# Nanobody mutations at the surface of a DUF3168 protein

The target was a DUF3168 domain-containing protein from Nitratidesulfovibrio: MSGVDFEQVMQAALAADAGVAGIVSRRIFPLSAPKGAPLPFITYQRVSGAPEAVLDGDAPCERISIQIDAWAKTYAEAKRLAKAVRGVMTGAEFAAELDEDRDLSDEEARVCRVSMDFIVWA

The starting nanobody, numbered sequentially along its chain, was: QVQLVETGGGLVQAGGSLRLSCAASGSTSSLRIMGWFRQAPGKEREFVATILWSAGYTYYADSVKGRFTISRDNGKNMVYLQMHSLKPEDTAIYYCAAGERIISLFRRSELYWGQGTQVTVSS

Backbone model:
Amino acid sequence: MSGVDFEQVMQAALAADAGVAGIVSRRIFPLSAPKGAPLPFITYQRVSGAPEAVLDGDAPCERISIQIDAWAKTYAEAKRLAKAVRGVMTGAEFAAELDEDRDLSDEEARVCRVSMDFIVWA
Amino acid sequence: QVQLVETGGGLVQAGGSLRLSCAASGSTSSLRIMGWFRQAPGKEREFVATILWSAGYTYYADSVKGRFTISRDNGKNMVYLQMHSLKPEDTAIYYCAAGERIISLFRRSELYWGQGTQVTVSS
């Protein structure tokens, strides 16, 4: 569908959520954050997307695998941001499945990251 | 259940303008998106424009960007498609669509559909 990507609509939904916006404002970036972007922020990327048949429908369905990372200066802040993101993605709007998550840190860069893989059927 | 009624279609010369309206009724408090699709003879129904409820974000098909504007009223039950600089290629039946979830935009079987209104652009 030309002109509308799932990622753009997802980004808009995250940016509109009060819990997410209260932590990152509009700092929700595709792939990587711009140089100098202050923490905390979110990055996202599509990992894969493939058509799959569904049992219930006459319409095609796509299995979208998307990675969303919550970046923050502290572990507690990263986990709080990740919880807000998870609430949006697994809630009624997307009904995403959390496939896995990982807590990551870089002590030299003083950054914590919670990386979340979601499956969305579209 | 949600019912959608389109109005405003008609015949117009190329370069002209039309404004389509869609009234939603029924269980409308659960709606999260509304938008427009169109279907030309012999072609598949294609996306035209949508407006997301929560923040009012709008999205357009590339073929209509800069020429069409989607908007809604404050009551959230009316959606409009203002069409300018119409081309013969815009000739189609225009369908109002609504969804209870944002993801419904990508799952057309979850959308409520209107009956359609004909737009004909003569050259």
């Amino acid at each position: 569908m030309s002109g509308v990507d799932f990622e753009q609509v997802m980004q808009a939904a995250l940016a509109a959520d009060a819990g997410v916006a209260g932590i990152v404002s509009r700092r929700i970036f595709p792939l990587s954050a711009p140089k100098g972007a202050p923490l905390p922020f979110i990055t996202y990327q599509r990992v894969s997307g493939a058509p799959e048949a569904v049992l219930d429908g006459d319409a095609p369905c796509e299995r979208i695998s998307i990675q969303i990372d919550a970046w923050a200066k502290t572990y507690a802040e990263a986990k709080r941001l990740a919880k807000a993101v998870r609430g949006v993605m697994t809630g009624a709007e997307f009904a995403a499945e959390l496939d896995e998550d990982r807590d990551l840190s870089d002590e030299e860069a003083r950054v914590c990251r919670v990386s979340m893989d979601f499956i969305v059927w579209a | 259940q949600v019912q959608l009624v389109e109005t405003g279609g008609g015949l117009v010369q190329a370069g002209g303008s039309l404004r389509l309206s869609c009234a939603a009724s029924g269980s409308t408090s659960s709606l999260r998106i509304m938008g427009w699709f169109r279907q030309a003879p012999g072609k598949e129904r294609e996306f035209v424009a949508t407006i997301l409820w929560s923040a009012g974000y709008t999205y357009y098909a590339d073929s209509v960007k800069g020429r069409f504007t989607i908007s809604r009223d404050n009551g959230k039950n009316m959606v409009y498609l203002q069409m300018h600089s119409l081309k013969p290629e815009d000739t189609a039946i225009y369908y109002c669509a609504a969804g209870e979830r944002i993801i419904s935009l990508f799952r057309r079987s979850e959308l409520y559909w209107g009956q359609g209104t004909q737009v004909t652009v003569s050259s």

All structures and effects on binding described here were computed, not measured.

## CDR2 and the target helix

The first step put phenylalanine in place of the binder's Tyr57, which lay against target Ala12 and hydrogen-bonded to target Arg26. Predicted affinity was essentially unchanged, and the starting design remained the running best. Without its hydroxyl, the ring lost the hydrogen bond but covered Ala12, Ala15 and Ala16 of the target, so the extra nonpolar contact may have offset the loss.

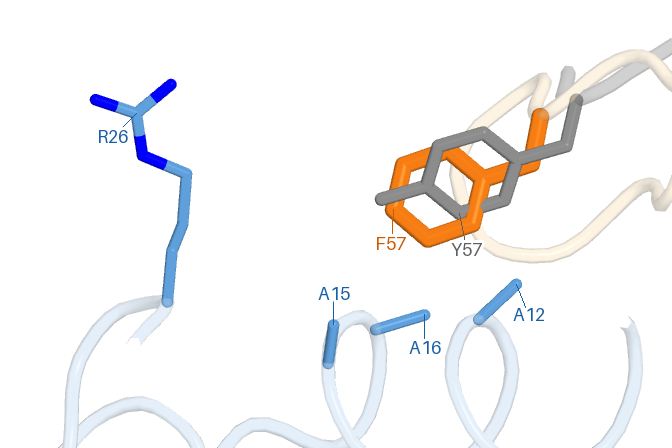
Phenylalanine (orange) in place of Tyr57 (gray), with target Ala12, Ala15, Ala16 and Arg26 in blue. Only one of the repeated predictions is pictured each time, with dashes for its possible hydrogen bonds; the text goes by what most predictions agree on, which may be fewer bonds.

## CDR3 and its neighbors in CDR2

The second step put tyrosine in place of Ile102, isoleucine in place of Phe106 and phenylalanine in place of Arg107. Ile102 had touched target Val9 and Glu93, its backbone hydrogen-bonding to the latter. Phe106 had contacted target Val4, Asp5, Phe6, Val9 and Ala122, while Arg107 had met target Trp121 and Ala122. The result was a far poorer predicted binder and was dropped. It could not be placed reliably on the target, and no single mutation could be blamed.

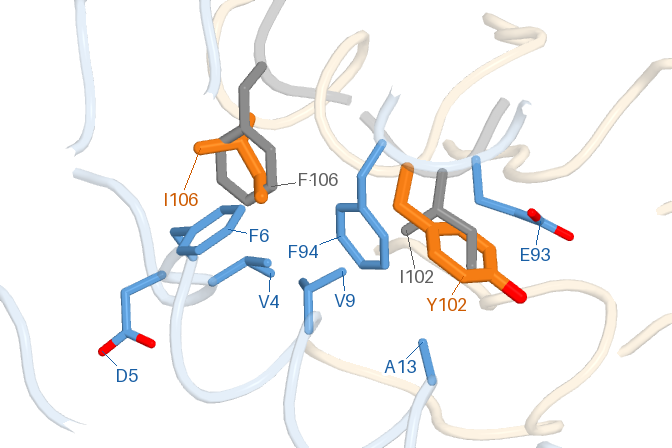
Tyrosine in place of Ile102 and isoleucine in place of Phe106, with target Val4, Phe6, Val9 and Glu93.

Next came tryptophan alone in place of Arg107, which had hydrogen-bonded to the backbone of target Trp121 and leaned on target Ala122. This was predicted to impair binding, so arginine stayed. The model gave no dependable pose, but a rigid indole probably could not reproduce the flexible arginine's polar contact with the target strand.

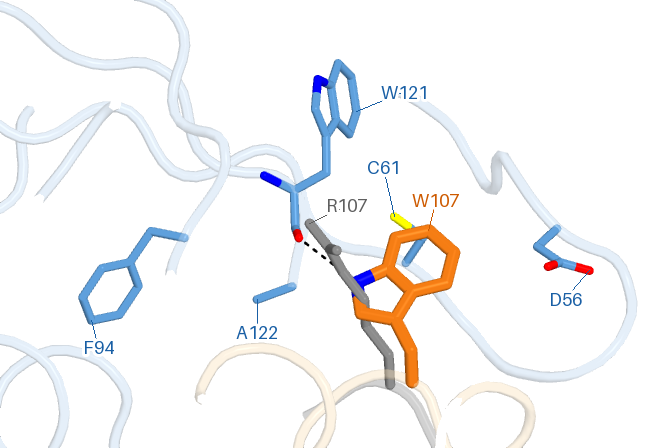
Tryptophan in place of Arg107, with target Asp56, Cys61, Phe94, Trp121 and Ala122.

The fourth step combined histidine in place of Tyr57, leucine in place of Phe106 and glutamate in place of Arg107. The old residues had touched, respectively, target Ala12 and Arg26, the patch around target Phe6, and target Trp121 and Ala122. Predicted affinity was lower, and the set was discarded. The binding geometry was uncertain, though losing the ring at 106 or reversing the charge at 107 could have contributed.

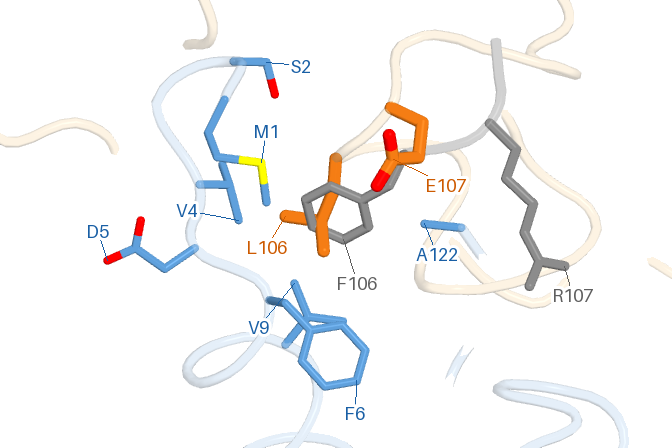
Leucine in place of Phe106 and glutamate in place of Arg107, with target Val4, Phe6, Val9 and Ala122.

The fifth step introduced aspartate in place of Ser54, lysine in place of Arg101 and tryptophan in place of Ile103. Ser54 had only grazed target Ala16, and Arg101 had brushed target Ala92, Glu93 and Ala95, whereas Ile103 had nestled among target Phe6, Phe94, Val120 and Ala122. The combination was expected to hurt badly and was not kept. No convincing complex emerged; tryptophan may have been too large for that hydrophobic site, but it was not tested alone.

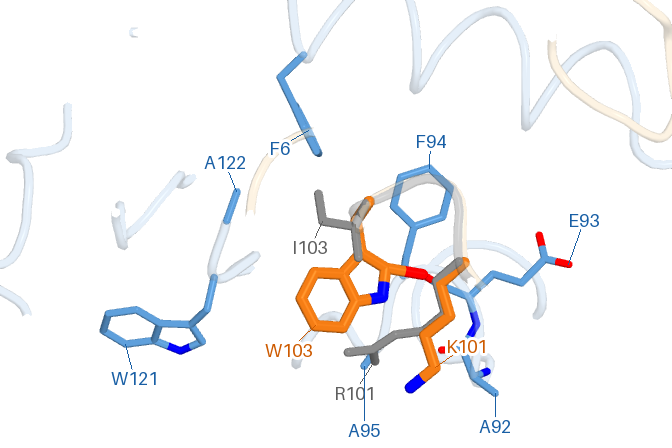
Tryptophan in place of Ile103 and lysine in place of Arg101, with target Phe6, Glu93, Phe94 and Ala122.

Within CDR2, the sixth step put phenylalanine in place of Ser54, serine in place of Ala55 and phenylalanine in place of Tyr57. Ser54 and Ala55 had skimmed target Ala16, and Tyr57 had contacted target Ala12 and Arg26. Together the mutations were predicted to improve binding, and all three entered the running best.

Phe57 now lay along Gln8, Val9 and Ala12 of the target helix, Ser55 just reached target Ala16, and Phe54 had no consistent partner. In CDR3, Arg101 settled against target Glu93, and Ile103 gained a backbone-to-backbone hydrogen bond with that residue. Since Phe57 alone had made little difference, the gain presumably needed one or both of its neighbors, perhaps through a change in how the nanobody sat.

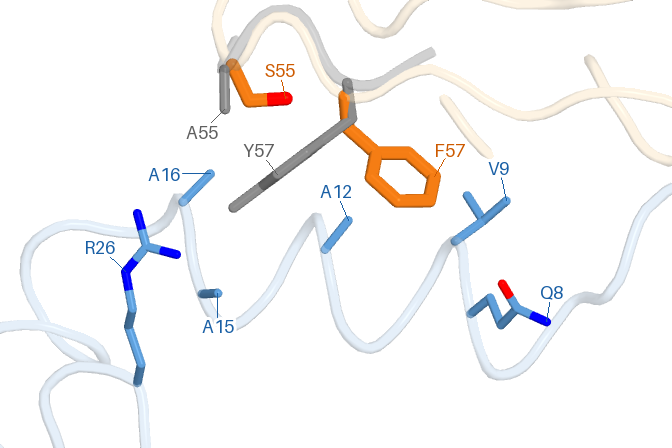
Phenylalanine in place of Tyr57 and serine in place of Ala55, with target Gln8, Val9, Ala12 and Ala16.

## CDR3 around target Val9 and Glu93

Threonine was then tried in place of Leu105, which rested on target Val9. Predicted affinity was much lower than for the running best, and leucine was retained. There was no trustworthy pose to inspect, but the result suggested that a short, polar, beta-branched side chain could not supply leucine's hydrophobic reach.

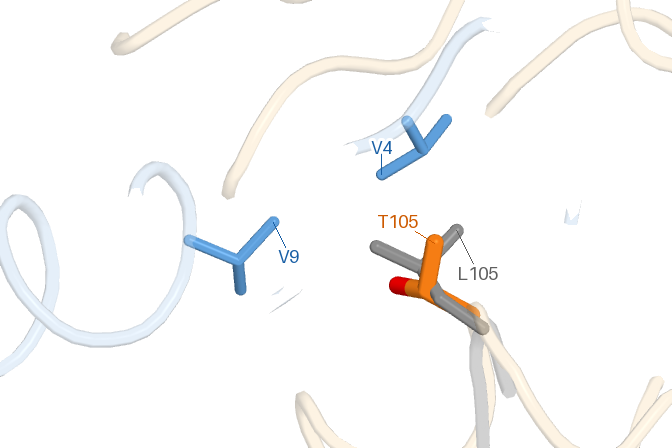
Threonine in place of Leu105, with target Val4 and Val9.

The eighth step put isoleucine in place of Phe57, methionine in place of Leu105 and valine in place of Phe106. All three old residues had touched target Val9, with Phe57 also on target Gln8 and Ala12, and Phe106 on target Val4, Phe6 and Ala122. This much poorer predicted binder was set aside. Its placement was unresolved, but since all the replacements were nonpolar, shape seemed to matter as well as hydrophobicity.

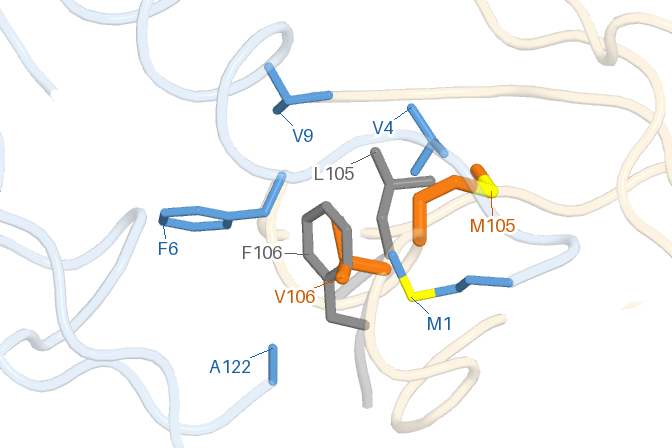
Valine in place of Phe106 and methionine in place of Leu105, with target Met1, Val4, Phe6, Val9 and Ala122.

Alanine in place of Gly99, lysine in place of Arg101 and valine in place of Arg108 followed. Gly99 had made no regular contact with the target, Arg101 had lain against target Ala92 and Glu93, and Arg108 against target Met1. The trio was predicted to impair binding severely and was rejected. Without a reliable structure, the contacts offered no explanation.

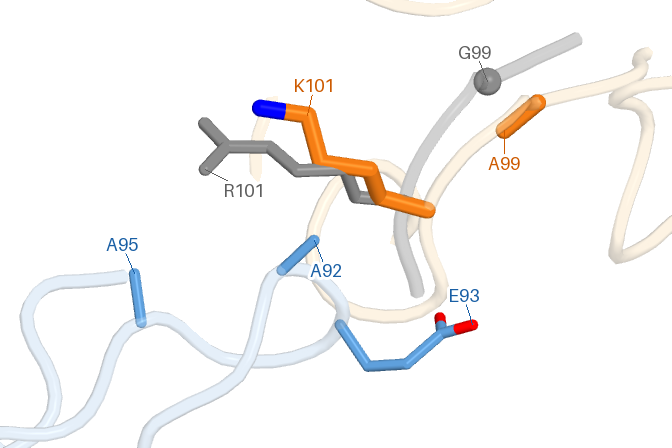
Lysine in place of Arg101 and alanine in place of Gly99, with target Ala92, Glu93 and Ala95.

## The target's N-terminus

The tenth step put glycine in place of Tyr59, which had covered target Val4, Asp5 and Gln8 and hydrogen-bonded to the backbone of that aspartate. Predicted affinity was higher, and Gly59 joined the running best. Glycine itself hardly reached target Val4, and the binder's Phe106 lost contact with that valine. However, the binder's Phe47 and Leu105 picked up target Met1, and its Asp62 hydrogen-bonded to target Ser2. Removing the ring apparently gave the target's N-terminal segment room to settle against the framework.

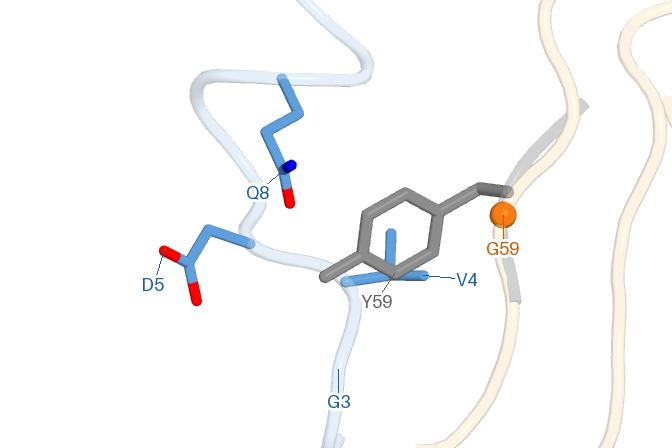
Glycine in place of Tyr59, with target Gly3, Val4, Asp5 and Gln8.

## Positions across the three CDRs

The next mutation was alanine in place of Ile102, which by then touched target Glu93 and Phe94 and hydrogen-bonded to the glutamate through its backbone. It was expected to help and was carried forward. Ala102 kept all of those interactions, while the binder's Phe54 gained target Ala13 and its Phe57 lost target Val9. The backbone seemed to do the main work here, and a smaller side chain may have eased the fit.

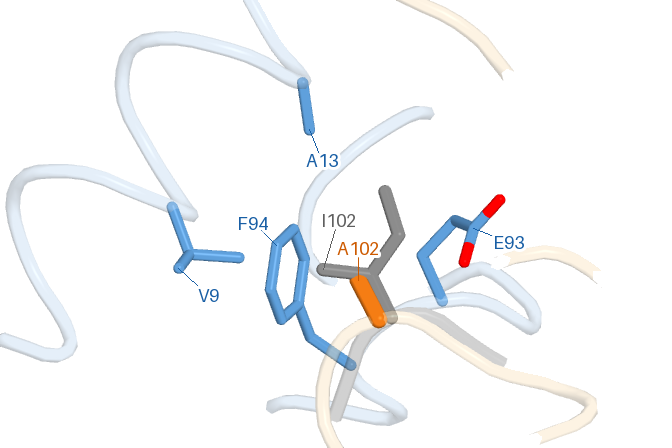
Alanine in place of Ile102, with target Val9, Ala13, Glu93 and Phe94.

In CDR1, the twelfth step put threonine in place of Ile33, which had no lasting contact with the target. The variant was a poorer predicted binder, so isoleucine stayed. Thr33 also stood clear of the target, and the one contact gained, binder Phe54 with target Ala16, did not explain the decline. Ile33 may have supported the binding loops from within.

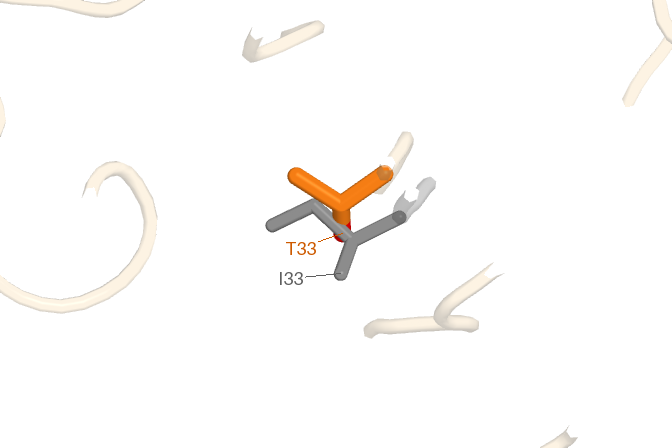
Threonine in place of Ile33, with no target residue near enough to be drawn.

The thirteenth step put leucine in place of Phe54, isoleucine in place of Ala102 and lysine in place of Phe106. Phe54 had touched target Ala13, Ala102 had met target Glu93 and Phe94, and Phe106 had sat among target Met1, Asp5, Phe6 and Val9. Predicted affinity was far lower, and the running best stood.

Leu54 only brushed target Ala16 and Glu93, while Ile102 contacted target Val9 and Phe94 and bonded to the backbone of target Glu93. Lys106 reached target Met1, Ala59, Cys61 and Ala122, hydrogen-bonding to the last one's backbone. The binder's Ile103 traded target Phe6 for Trp121 and Ala122, its Arg32 lost a salt bridge to target Glu93, and its Asp62 let go of target Ser2. A charge on the hydrophobic patch may have displaced the interface, although the step also undid the favorable alanine.

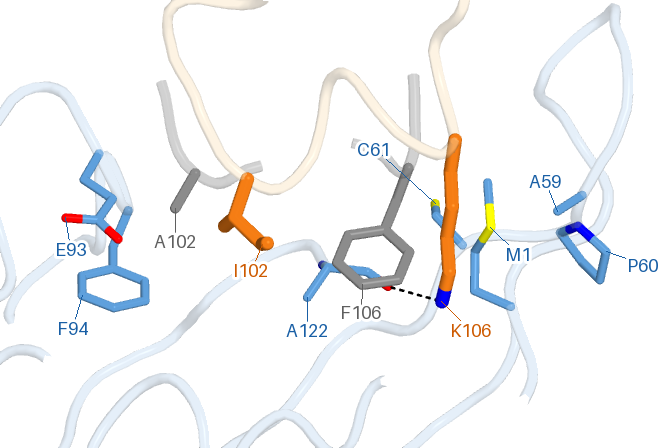
Lysine in place of Phe106 and isoleucine in place of Ala102, with the old binder laid onto the new pose beside target Met1, Cys61, Glu93 and Ala122.

Valine was then put in place of Gly59, which had scarcely touched target Val4. This was expected to hurt greatly, and glycine was kept. Val59 made only glancing contact with target Gln8. The binder's Phe106 regained target Val4, but its Phe47, Phe57 and Asp62 lost target Met1, Gln8 and Ser2, respectively. Much of what glycine had brought was reversed, suggesting that valine, like tyrosine, obstructed the target's N-terminus.

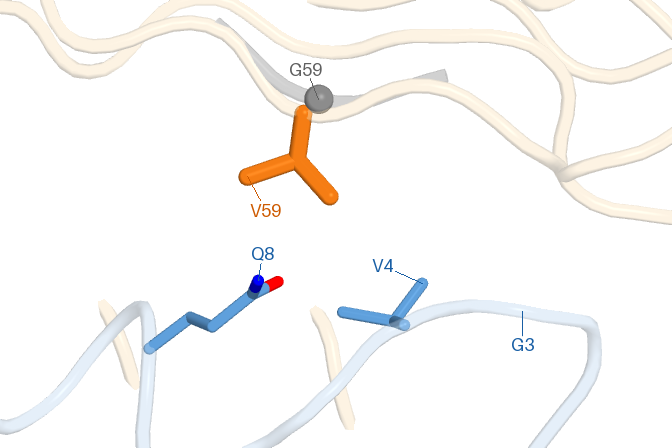
Valine in place of Gly59, with target Gly3, Val4 and Gln8.

Another step combined leucine in place of Ser55, proline in place of Ala102 and serine in place of Leu105. Ser55 had rested on target Ala12, Ala102 on target Glu93 and Phe94, and Leu105 on target Met1. These mutations were predicted to impair binding sharply and were dropped. No pose was credible, but proline might have disrupted the backbone hydrogen bond to target Glu93, and serine, like threonine earlier, removed hydrophobic bulk at 105.

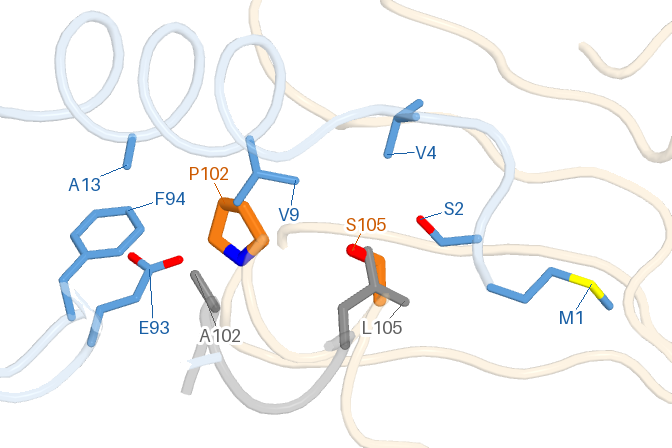
Proline in place of Ala102 and serine in place of Leu105, with target Met1, Val9, Glu93 and Phe94.

## The whole interface

The best design overall, a far better predicted binder than the start and one with a confidently modelled interface, carried Phe54, Ser55, Phe57, Gly59 and Ala102: QVQLVETGGGLVQAGGSLRLSCAASGSTSSLRIMGWFRQAPGKEREFVATILWFSGFTGYADSVKGRFTISRDNGKNMVYLQMHSLKPEDTAIYYCAAGERAISLFRRSELYWGQGTQVTVSS

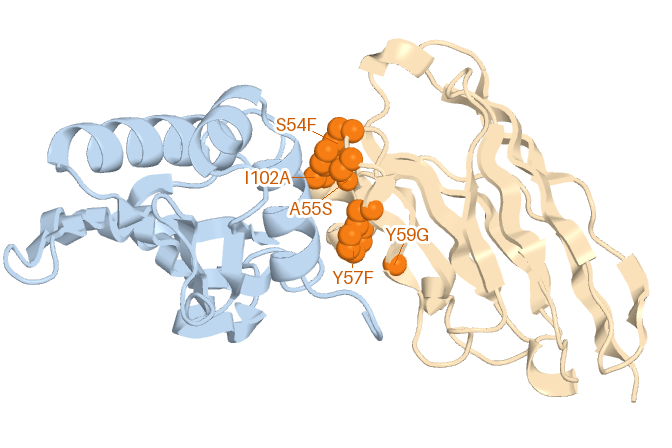
The final complex, with the target pale blue, the binder pale orange and the side chains that differ from the start as orange spheres.

The predictions favored a hydrophobic center in CDR3: isoleucine at 103 against target Phe6, Phe94 and Val120, leucine at 105 on target Met1, and an aromatic ring at 106 over target Phe6 and Val9. Of these, only 105 was tested alone. Polar contacts surrounded this center, with the binder's Arg32 and its backbone at 102 and 103 holding target Glu93, its Arg107 bonding to the backbone of target Trp121, and its Asp62 to target Ser2. Along the target helix, the binder's Phe54, Ser55 and Phe57 were favored as a group.

The predictions also favored leaving room, with glycine at 59 and alanine at 102. They argued against tyrosine or valine at 59, a short polar residue at 105, tryptophan at 107, and threonine at 33, even though that position made no consistent contact with the target.